# Reading the interface between a minibinder and a bacterial hydrolase

Our target is a bacterial protein of the alpha/beta hydrolase family, and our starting design is a 72-residue minibinder.

Target: MRILNIHGYNGSPENSAYKALAKLGHEIISPAFDYENESPDNIMDRLSSIAEEKSPDIIVGTSLGGFYAAVLSAELDIPVITVNPFLMPFLTFPEHIKPLIALFGELSKIKSENVSCIVGSDDEVLGDHTFTKDLLDNQRFRIIDGGKHSGATIPLEEYFGEVIK

Starting design: MSLEELLEKFYEMSKGAPPPQGEIFRQIAELLEQDDYDEDELLDLLGKLIKINKDNHEFLKFIMEIISEVRK

In silico complex, binder last:
Amino acid sequence: MRILNIHGYNGSPENSAYKALAKLGHEIISPAFDYENESPDNIMDRLSSIAEEKSPDIIVGTSLGGFYAAVLSAELDIPVITVNPFLMPFLTFPEHIKPLIALFGELSKIKSENVSCIVGSDDEVLGDHTFTKDLLDNQRFRIIDGGKHSGATIPLEEYFGEVIK
Amino acid sequence: MSLEELLEKFYEMSKGAPPPQGEIFRQIAELLEQDDYDEDELLDLLGKLIKINKDNHEFLKFIMEIISEVRK
Repeated sequence: MRILNIHGYNGSPENSAYKALAKLGHEIISPAFDYENESPDNIMDRLSSIAEEKSPDIIVGTSLGGFYAAVLSAELDIPVITVNPFLMPFLTFPEHIKPLIALFGELSKIKSENVSCIVGSDDEVLGDHTFTKDLLDNQRFRIIDGGKHSGATIPLEEYFGEVIK
Repeated sequence: MSLEELLEKFYEMSKGAPPPQGEIFRQIAELLEQDDYDEDELLDLLGKLIKINKDNHEFLKFIMEIISEVRK
């Protein structure tokens, strides 16, 4: 499949999700973002342009990239897989609070049939993902006992093999 | 939920909520009654409510619905 991969804050395009998807033999489009210096609207414009040009079958997002992946899925009606998603980024990035709140509103359009979500129970950055579960819960929602924020602690290759059909 | 239903709910909440929340709800309701309200001001007010209610998941879902409805 052709997959749009969105890394998290201080992450890299060749993150744990990228490596797991590559091992499964998928075609991966993995743009680099500087979340500290790029505005949320510019990030969404770049993502929308990539989706228009490349026509990805699935979007994968990790942490802050999980927020943008979910918003893009809600706007484009494309399947999404989120890994330890940071769904309330306006709480951490006050300089971008208004555009992040506006994008947060777009999540109301997300379709449960499009969503797969995997989180670590011991995520030391985002906590227990109670809000993540409240918003994204379905039969594909997975909590990894002892999993942490790092994708290296999450069985991504196994999970991607189960939910990507 | 329609815009009219949102306005009624905001005015009702403005009467029941302690300061500063009640005043913020009233300000949102008055803003949404304008024909051509400033969305930037709406986002400022919603940001204040989110900071007060950051641990209230049902309230955060309500904020998502507000933004979705006003952007239709």

The binder lays helices 3 and 4 against a mostly helical surface. Helix 3 meets target F90, K98, I101 and A102, while helix 4 runs from target T130, F131 and D134 past F104 to S108 and E106.

Everything said here about structures and binding is computed, not measured. Each design is compared with the working design, the best so far, and its substitutions are dropped unless we say they are kept.

## Design 1

Binder G47, in helix 3, only grazes target I97 and I101. If G47->F were the only difference, would predicted binding remain the same?

Result: No, it increases, and this becomes the working design. F47 rests against target F90, I97 and I101, probably filling hydrophobic space that glycine leaves empty. The gain comes despite some lost contacts, including binder D40's salt bridge to target K98.

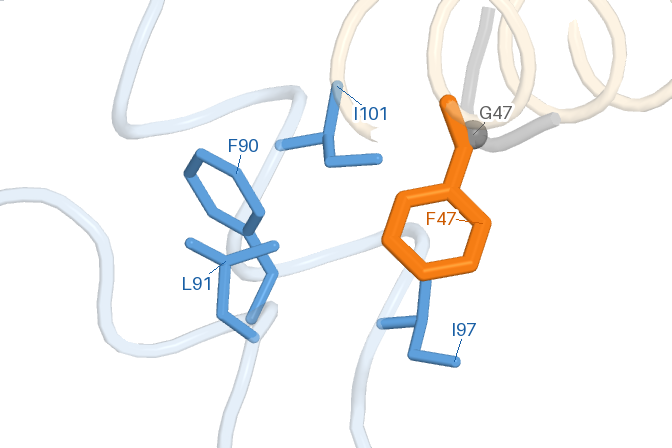
G47->F beside target F90, L91, I97 and I101, with the old side chain gray, the new one orange and target residues blue. Dashes in these pictures mark polar contacts in a single prediction; the text follows the consensus of the predictions, so the two can differ.

## Design 2

Binder H57, in helix 4, touches target T130 and F131 and hydrogen-bonds to D134. Is H57->L bad news for binding?

Result: Yes, predicted binding suffers. Leucine touches the same residues but cannot make the hydrogen bond, and binder K61 also lets go of target D134. Losing these polar links is the likely cost.

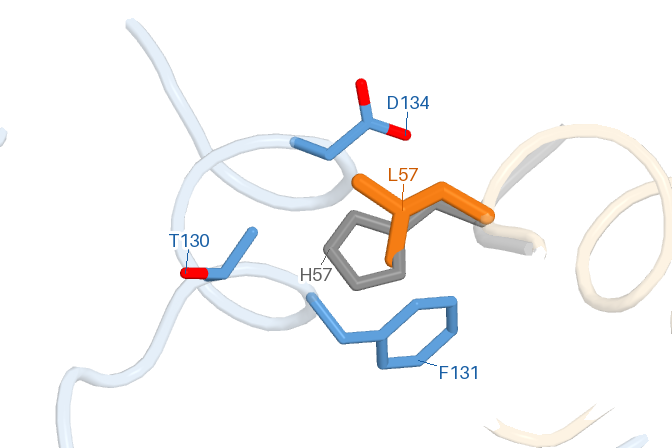
H57->L with target T130, F131 and D134.

## Design 3

Alongside H57 in helix 4, binder K61 touches target L135 and hydrogen-bonds to D134's backbone, while binder I67 meets target I101, A102 and G105. True or false: H57->S/K61->E/I67->T makes a weaker binder.

Result: True, it is predicted to be weaker. S57 keeps the hydrogen bond but loses target T130 and F131. E61 loses target D134, perhaps through charge repulsion, and T67 loses target A102. Any of these could contribute.

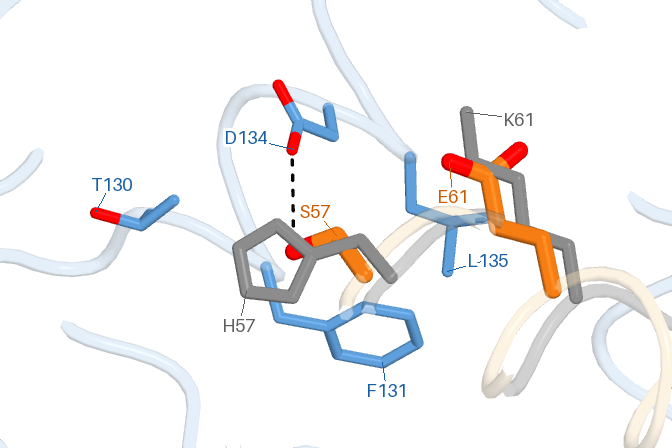
H57->S/K61->E with target T130, F131, D134 and L135.

## Design 4

Binder F47 covers target F90, I97 and I101, H57 holds target D134, and I66 in helix 4 has no lasting contact. Would F47->V/H57->Y/I66->L count as affinity maturation?

Result: No, predicted affinity erodes. V47 falls short of target F90, Y57 trades target D134 for M88, and L66 stays off the interface. Histidine may suit position 57 because it combines ring packing with a well-placed hydrogen bond.

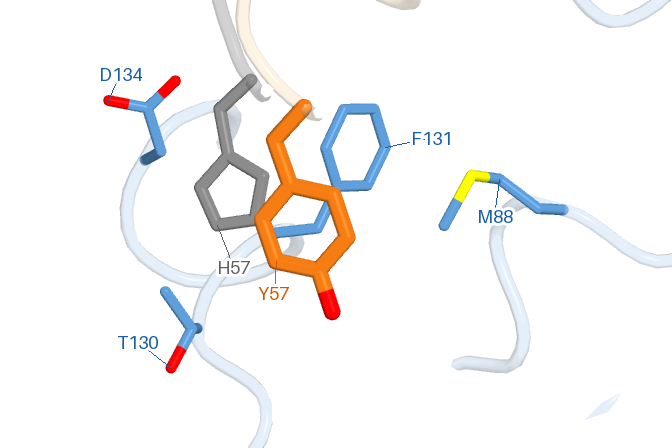
H57->Y with target M88, T130, F131 and D134.

## Design 5

In helix 4, binder L60 touches target M88 and F131, binder M64 nestles among target F104, L107, S108 and L135, and binder R71 now touches target A102. Is L60->V/M64->W/R71->F beneficial, detrimental or neutral?

Result: Severely detrimental in the prediction. The binder cannot be placed reliably, so we have no new contacts to read. Tryptophan may be too bulky for methionine's site, though its effect is not isolated.

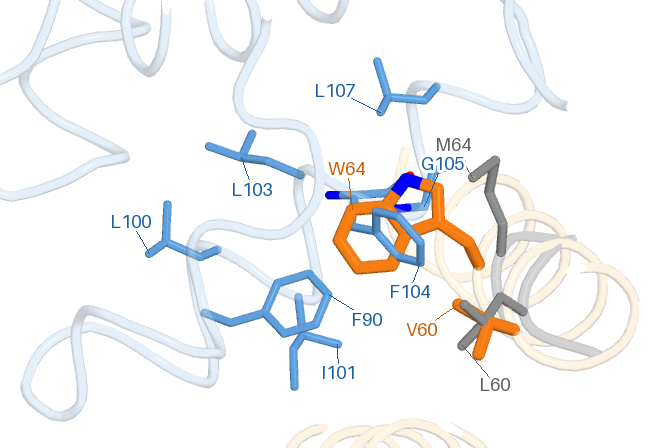
L60->V/M64->W overlaid on the earlier pose, near target I101, F104, G105 and L107.

## Design 6

Binder F47 lies by target F90, H57 by target D134, and M64 by target F104 and L135. Does F47->K/H57->Q/M64->L weaken binding?

Result: Yes, the design is predicted to be far weaker, and its position is uncertain. Lysine brings charge to a hydrophobic patch, glutamine lacks histidine's ring, and leucine branches where methionine does not. We cannot separate their effects.

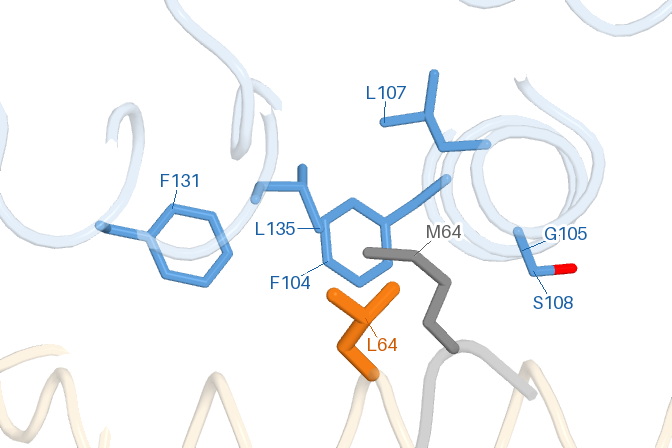
M64->L with target F104, L107, S108 and L135.

## Design 7

Along helix 4, binder H57, M64, I67 and R71 meet target D134, F104, G105 and A102, respectively. With H57->W/M64->L/I67->Y/R71->I, would binding remain the same?

Result: No, predicted binding falls sharply, and no trustworthy arrangement emerges. Large rings at 57 and 67 could hold the helix away from the target, and leucine at 64 is again a suspect.

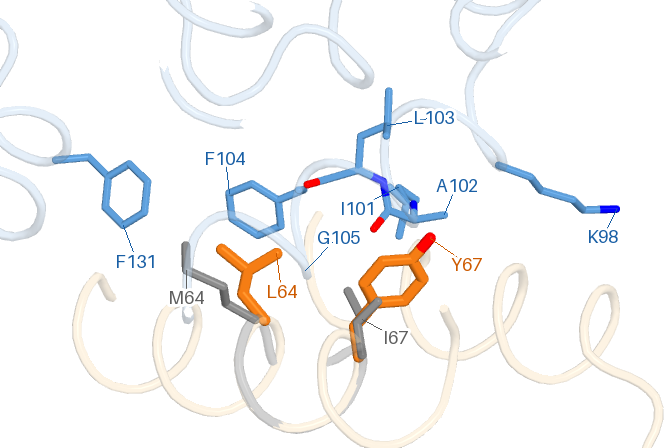
M64->L/I67->Y overlaid on the earlier pose, near target I101, A102, F104 and G105.

## Design 8

Now consider binder M64 alone, among target F104, L107, S108 and L135. Is M64->F bad news for binding?

Result: Yes, predicted binding suffers badly. This substitution is enough by itself to leave the binder without a convincing placement. Both residues are hydrophobic, so shape is the likely issue: methionine's slender, flexible chain can bend where a rigid ring cannot.

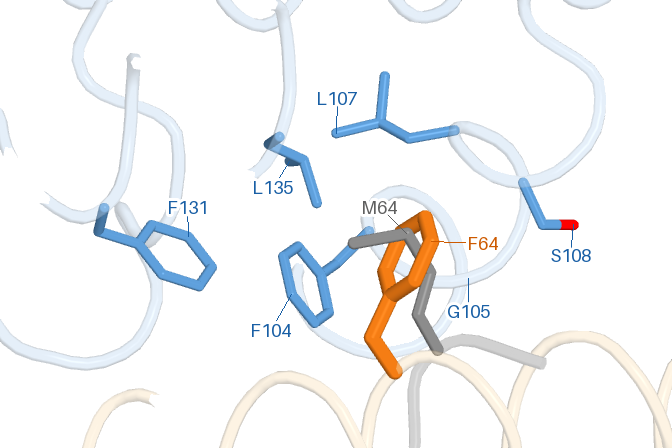
M64->F with target F104, L107, S108 and L135.

## Design 9

Binder L43, in helix 3, touches target K98. In helix 4, L60 and M64 meet target F131 and F104, and S68 hydrogen-bonds to target S108. True or false: L43->Y/L60->A/M64->F/S68->R makes a weaker binder.

Result: True, predicted binding is much weaker, with no dependable model of the complex. M64->F alone could account for that, so we learn little about its companions.

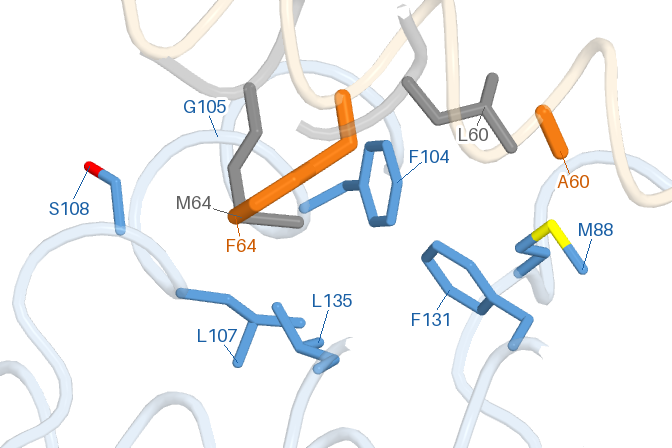
L60->A/M64->F with target M88, F104, F131 and L135.

## Design 10

Return to binder F47, against target F90, I97 and I101. Would F47->Q mature affinity?

Result: No, predicted affinity erodes. Glutamine still touches target I97 and I101 but loses F90, as valine did. Binder I50 regains target I101, yet a polar amide seems a poor replacement for an aromatic ring here.

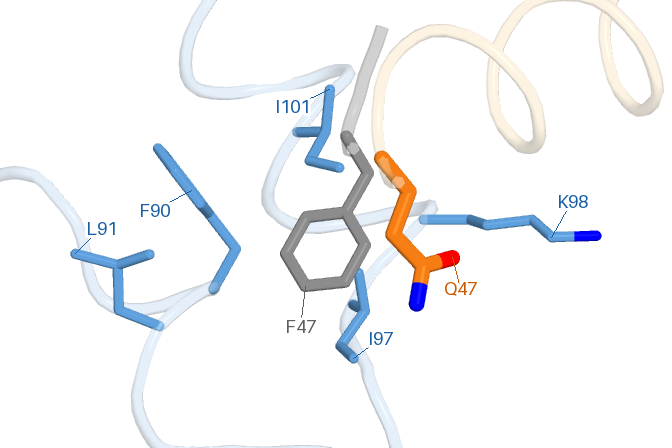
F47->Q with target F90, L91, I97 and I101.

## Design 11

Binder D44, in helix 3, forms a salt bridge with target K98. In helix 4, E65 brushes target S108, S68 hydrogen-bonds to it, and R71 touches target A102. Choose a label for D44->N/E65->Q/S68->D/R71->Y: beneficial, detrimental or neutral.

Result: Detrimental, by prediction. N44 and Y71 lose their contacts, although binder D40 takes over the bridge, and Q65 changes little. D68 keeps the hydrogen bond and pairs with target K109, but nearby target E106 may repel it. A new salt bridge does not guarantee a gain.

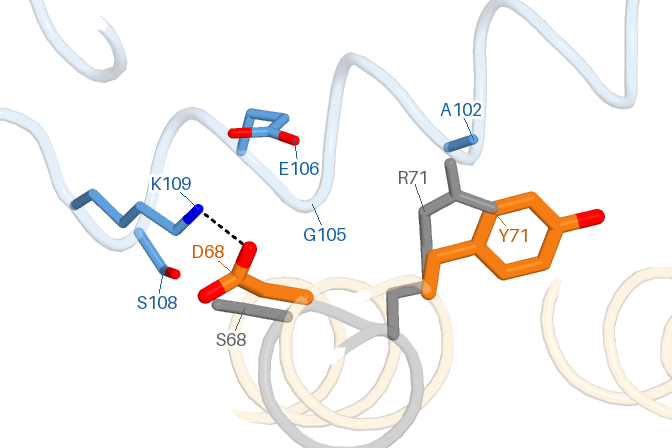
S68->D/R71->Y with target A102, E106, S108 and K109.

## Design 12

Binder L43 touches target K98, binder I67 meets target I101, A102 and G105, and binder R71 touches target A102. Does L43->Y/I67->V/R71->E weaken binding?

Result: No, predicted binding is stronger, and this becomes the working design. Y43 spans target K98, I101 and A102, while V67 and E71 keep their predecessors' contacts. Binder E39 and D40 replace D44 in bridging to target K98, and binder I50 reaches target I101. Tyrosine's wider coverage plausibly helps, but the credit belongs to the set.

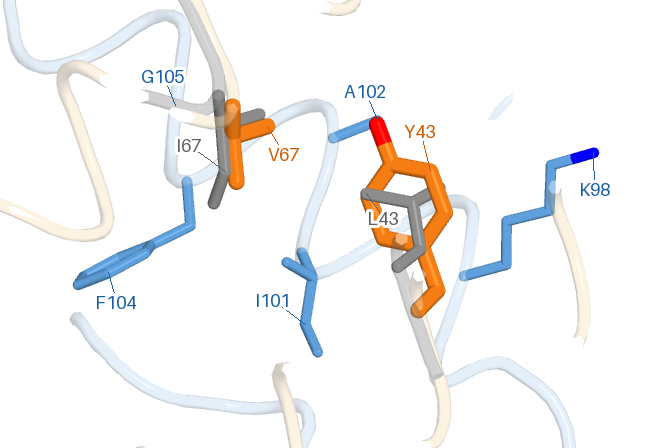
L43->Y/I67->V with target K98, I101, A102 and G105.

## Design 13

Binder E39, in helix 3, pairs with target K98, while L60, M64 and E71 meet target F131, F104 and A102, respectively. With E39->Q/L60->A/M64->N/E71->Q, would binding remain the same?

Result: No, predicted binding drops steeply, and the placement becomes unreliable. Alanine and the short, polar asparagine probably leave a hydrophobic surface poorly covered, while Q39 cannot form a salt bridge.

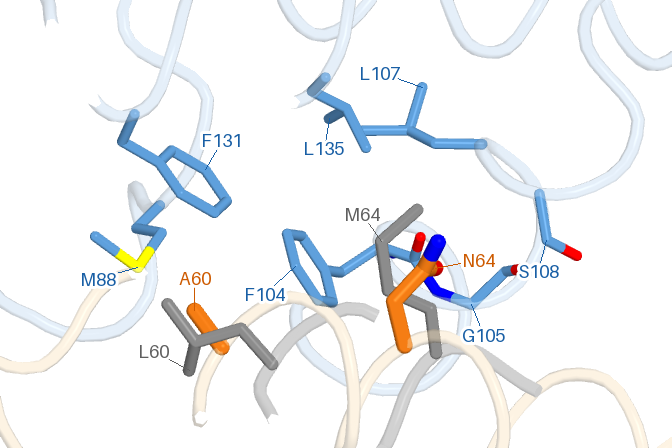
L60->A/M64->N with target M88, F104, F131 and L135.

## Design 14

Binder N53, in helix 3, makes no lasting contact with the target. Is N53->S bad news?

Result: No, predicted binding barely shifts. Serine also stays clear of the target, so the interface probably has little reason to change. The working design retains N53.

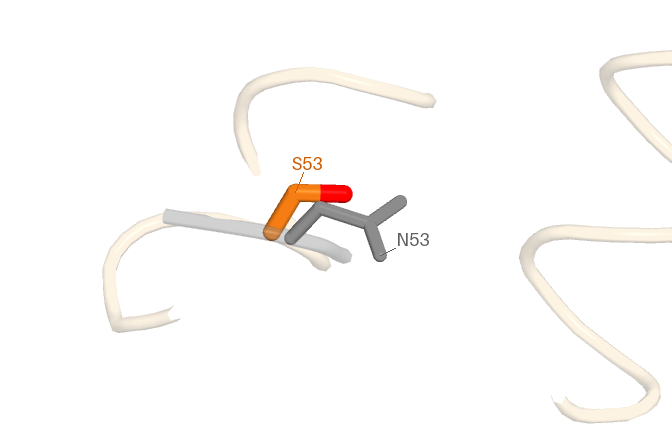
N53->S, with no target residue close enough to draw.

## Design 15

Binder loop residues K54 and D55, and F62 in helix 4, have no persistent target contact, and S68 now only skims target G105, S108 and K109. True or false: K54->Q/D55->G/F62->I/S68->A makes a weaker binder.

Result: False, it is predicted to be stronger and becomes the working design. Q54 reaches target L91 and binder I50 gains target F104, although binder D40 loses its salt bridge. G55 and I62 stay off the interface, and A68 remains at its fringe. The helices may seat better, but no single cause is isolated.

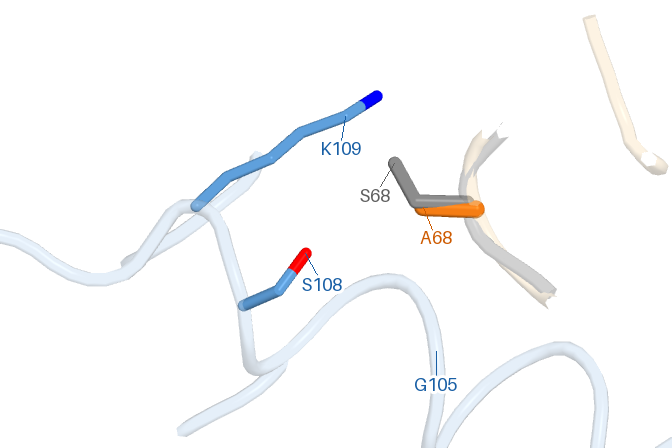
S68->A with target G105, S108 and K109.

## Design 16

Binder Y43 spans target K98, I101 and A102, and binder F47 now covers target F90, L91, I97 and I101. Binder Q54 touches target L91, and binder A68 grazes target G105 and S108. Would Y43->F/F47->I/Q54->Y/A68->S mature affinity?

Result: No, predicted affinity erodes greatly. F43 loses target A102, I47 loses target F90 and L91, and binder E39 and I50 release target K98 and F104, respectively. Y54 adds target M88, S68 hydrogen-bonds to target S108, and binder D44 bridges to target K98, but these apparently cannot offset the thinner packing of helix 3.

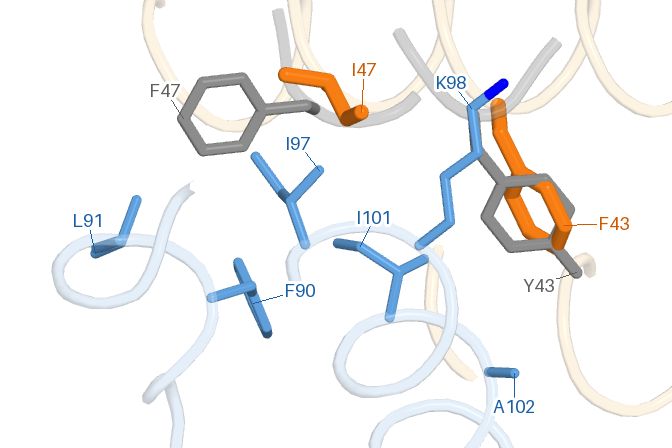
Y43->F/F47->I with target F90, L91, K98, I101 and A102.

## Design 17

Binder S2 and A17, in loops, and L7, in helix 1, have no regular contact with the target. Is S2->T/L7->I/A17->S beneficial, detrimental or neutral?

Result: Detrimental in the prediction. The new residues also stay off the target, though binder I50 loses target F104. Direct contacts do not explain this, and a shift in the binder's fold is only a guess.

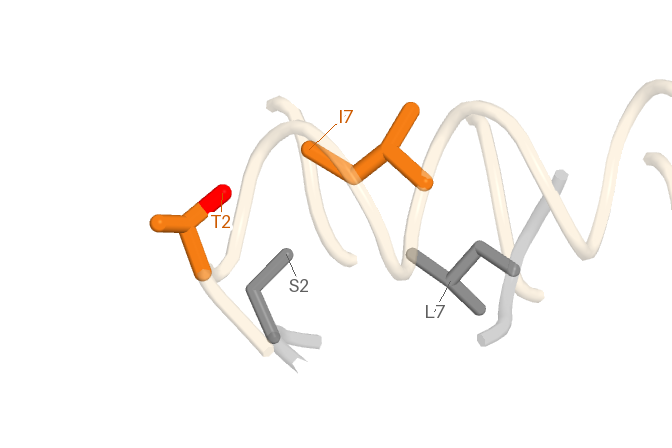
S2->T/L7->I with the old binder overlaid on the new pose and no target residue close enough to draw.

## What this target wants

The best overall is design 15, which carries L43->Y/G47->F/K54->Q/D55->G/F62->I/I67->V/S68->A/R71->E. It is predicted to bind far better than the start, through a confidently modelled interface.

Final design: MSLEELLEKFYEMSKGAPPPQGEIFRQIAELLEQDDYDEDELYDLLFKLIKINQGNHEFLKIIMEIVAEVEK

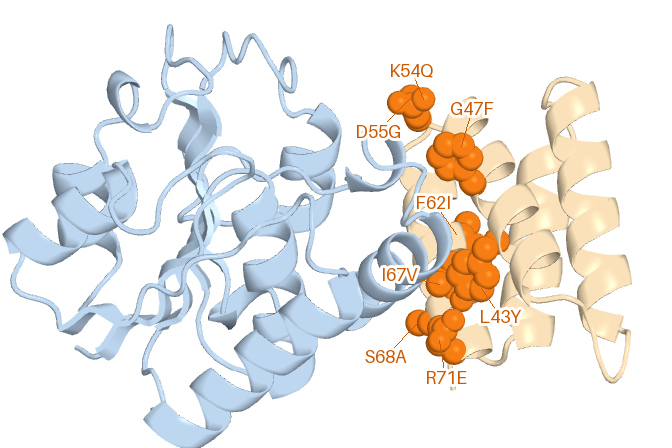
The final complex, with the target pale blue, the binder pale orange and side chains that differ from the start as orange spheres.

The predictions favor phenylalanine at binder 47, reaching target F90, and flexible methionine at 64, beside target F104 and L135. At 57 they favor histidine, which both touches target F131 and hydrogen-bonds to D134. Single substitutions support each of these choices.

With less direct evidence, they favor Y43 across target K98 to A102, an acidic partner for target K98, and K61 at target D134's backbone. Aliphatic I50, L60 and V67 complete the hydrophobic surface, with Q54 and a small A68 at the edges.

The predictions argue against small or polar residues at 47, removing the hydrogen bond at 57, and above all replacing M64: every design that does so is predicted to bind far worse, although only phenylalanine is tested alone.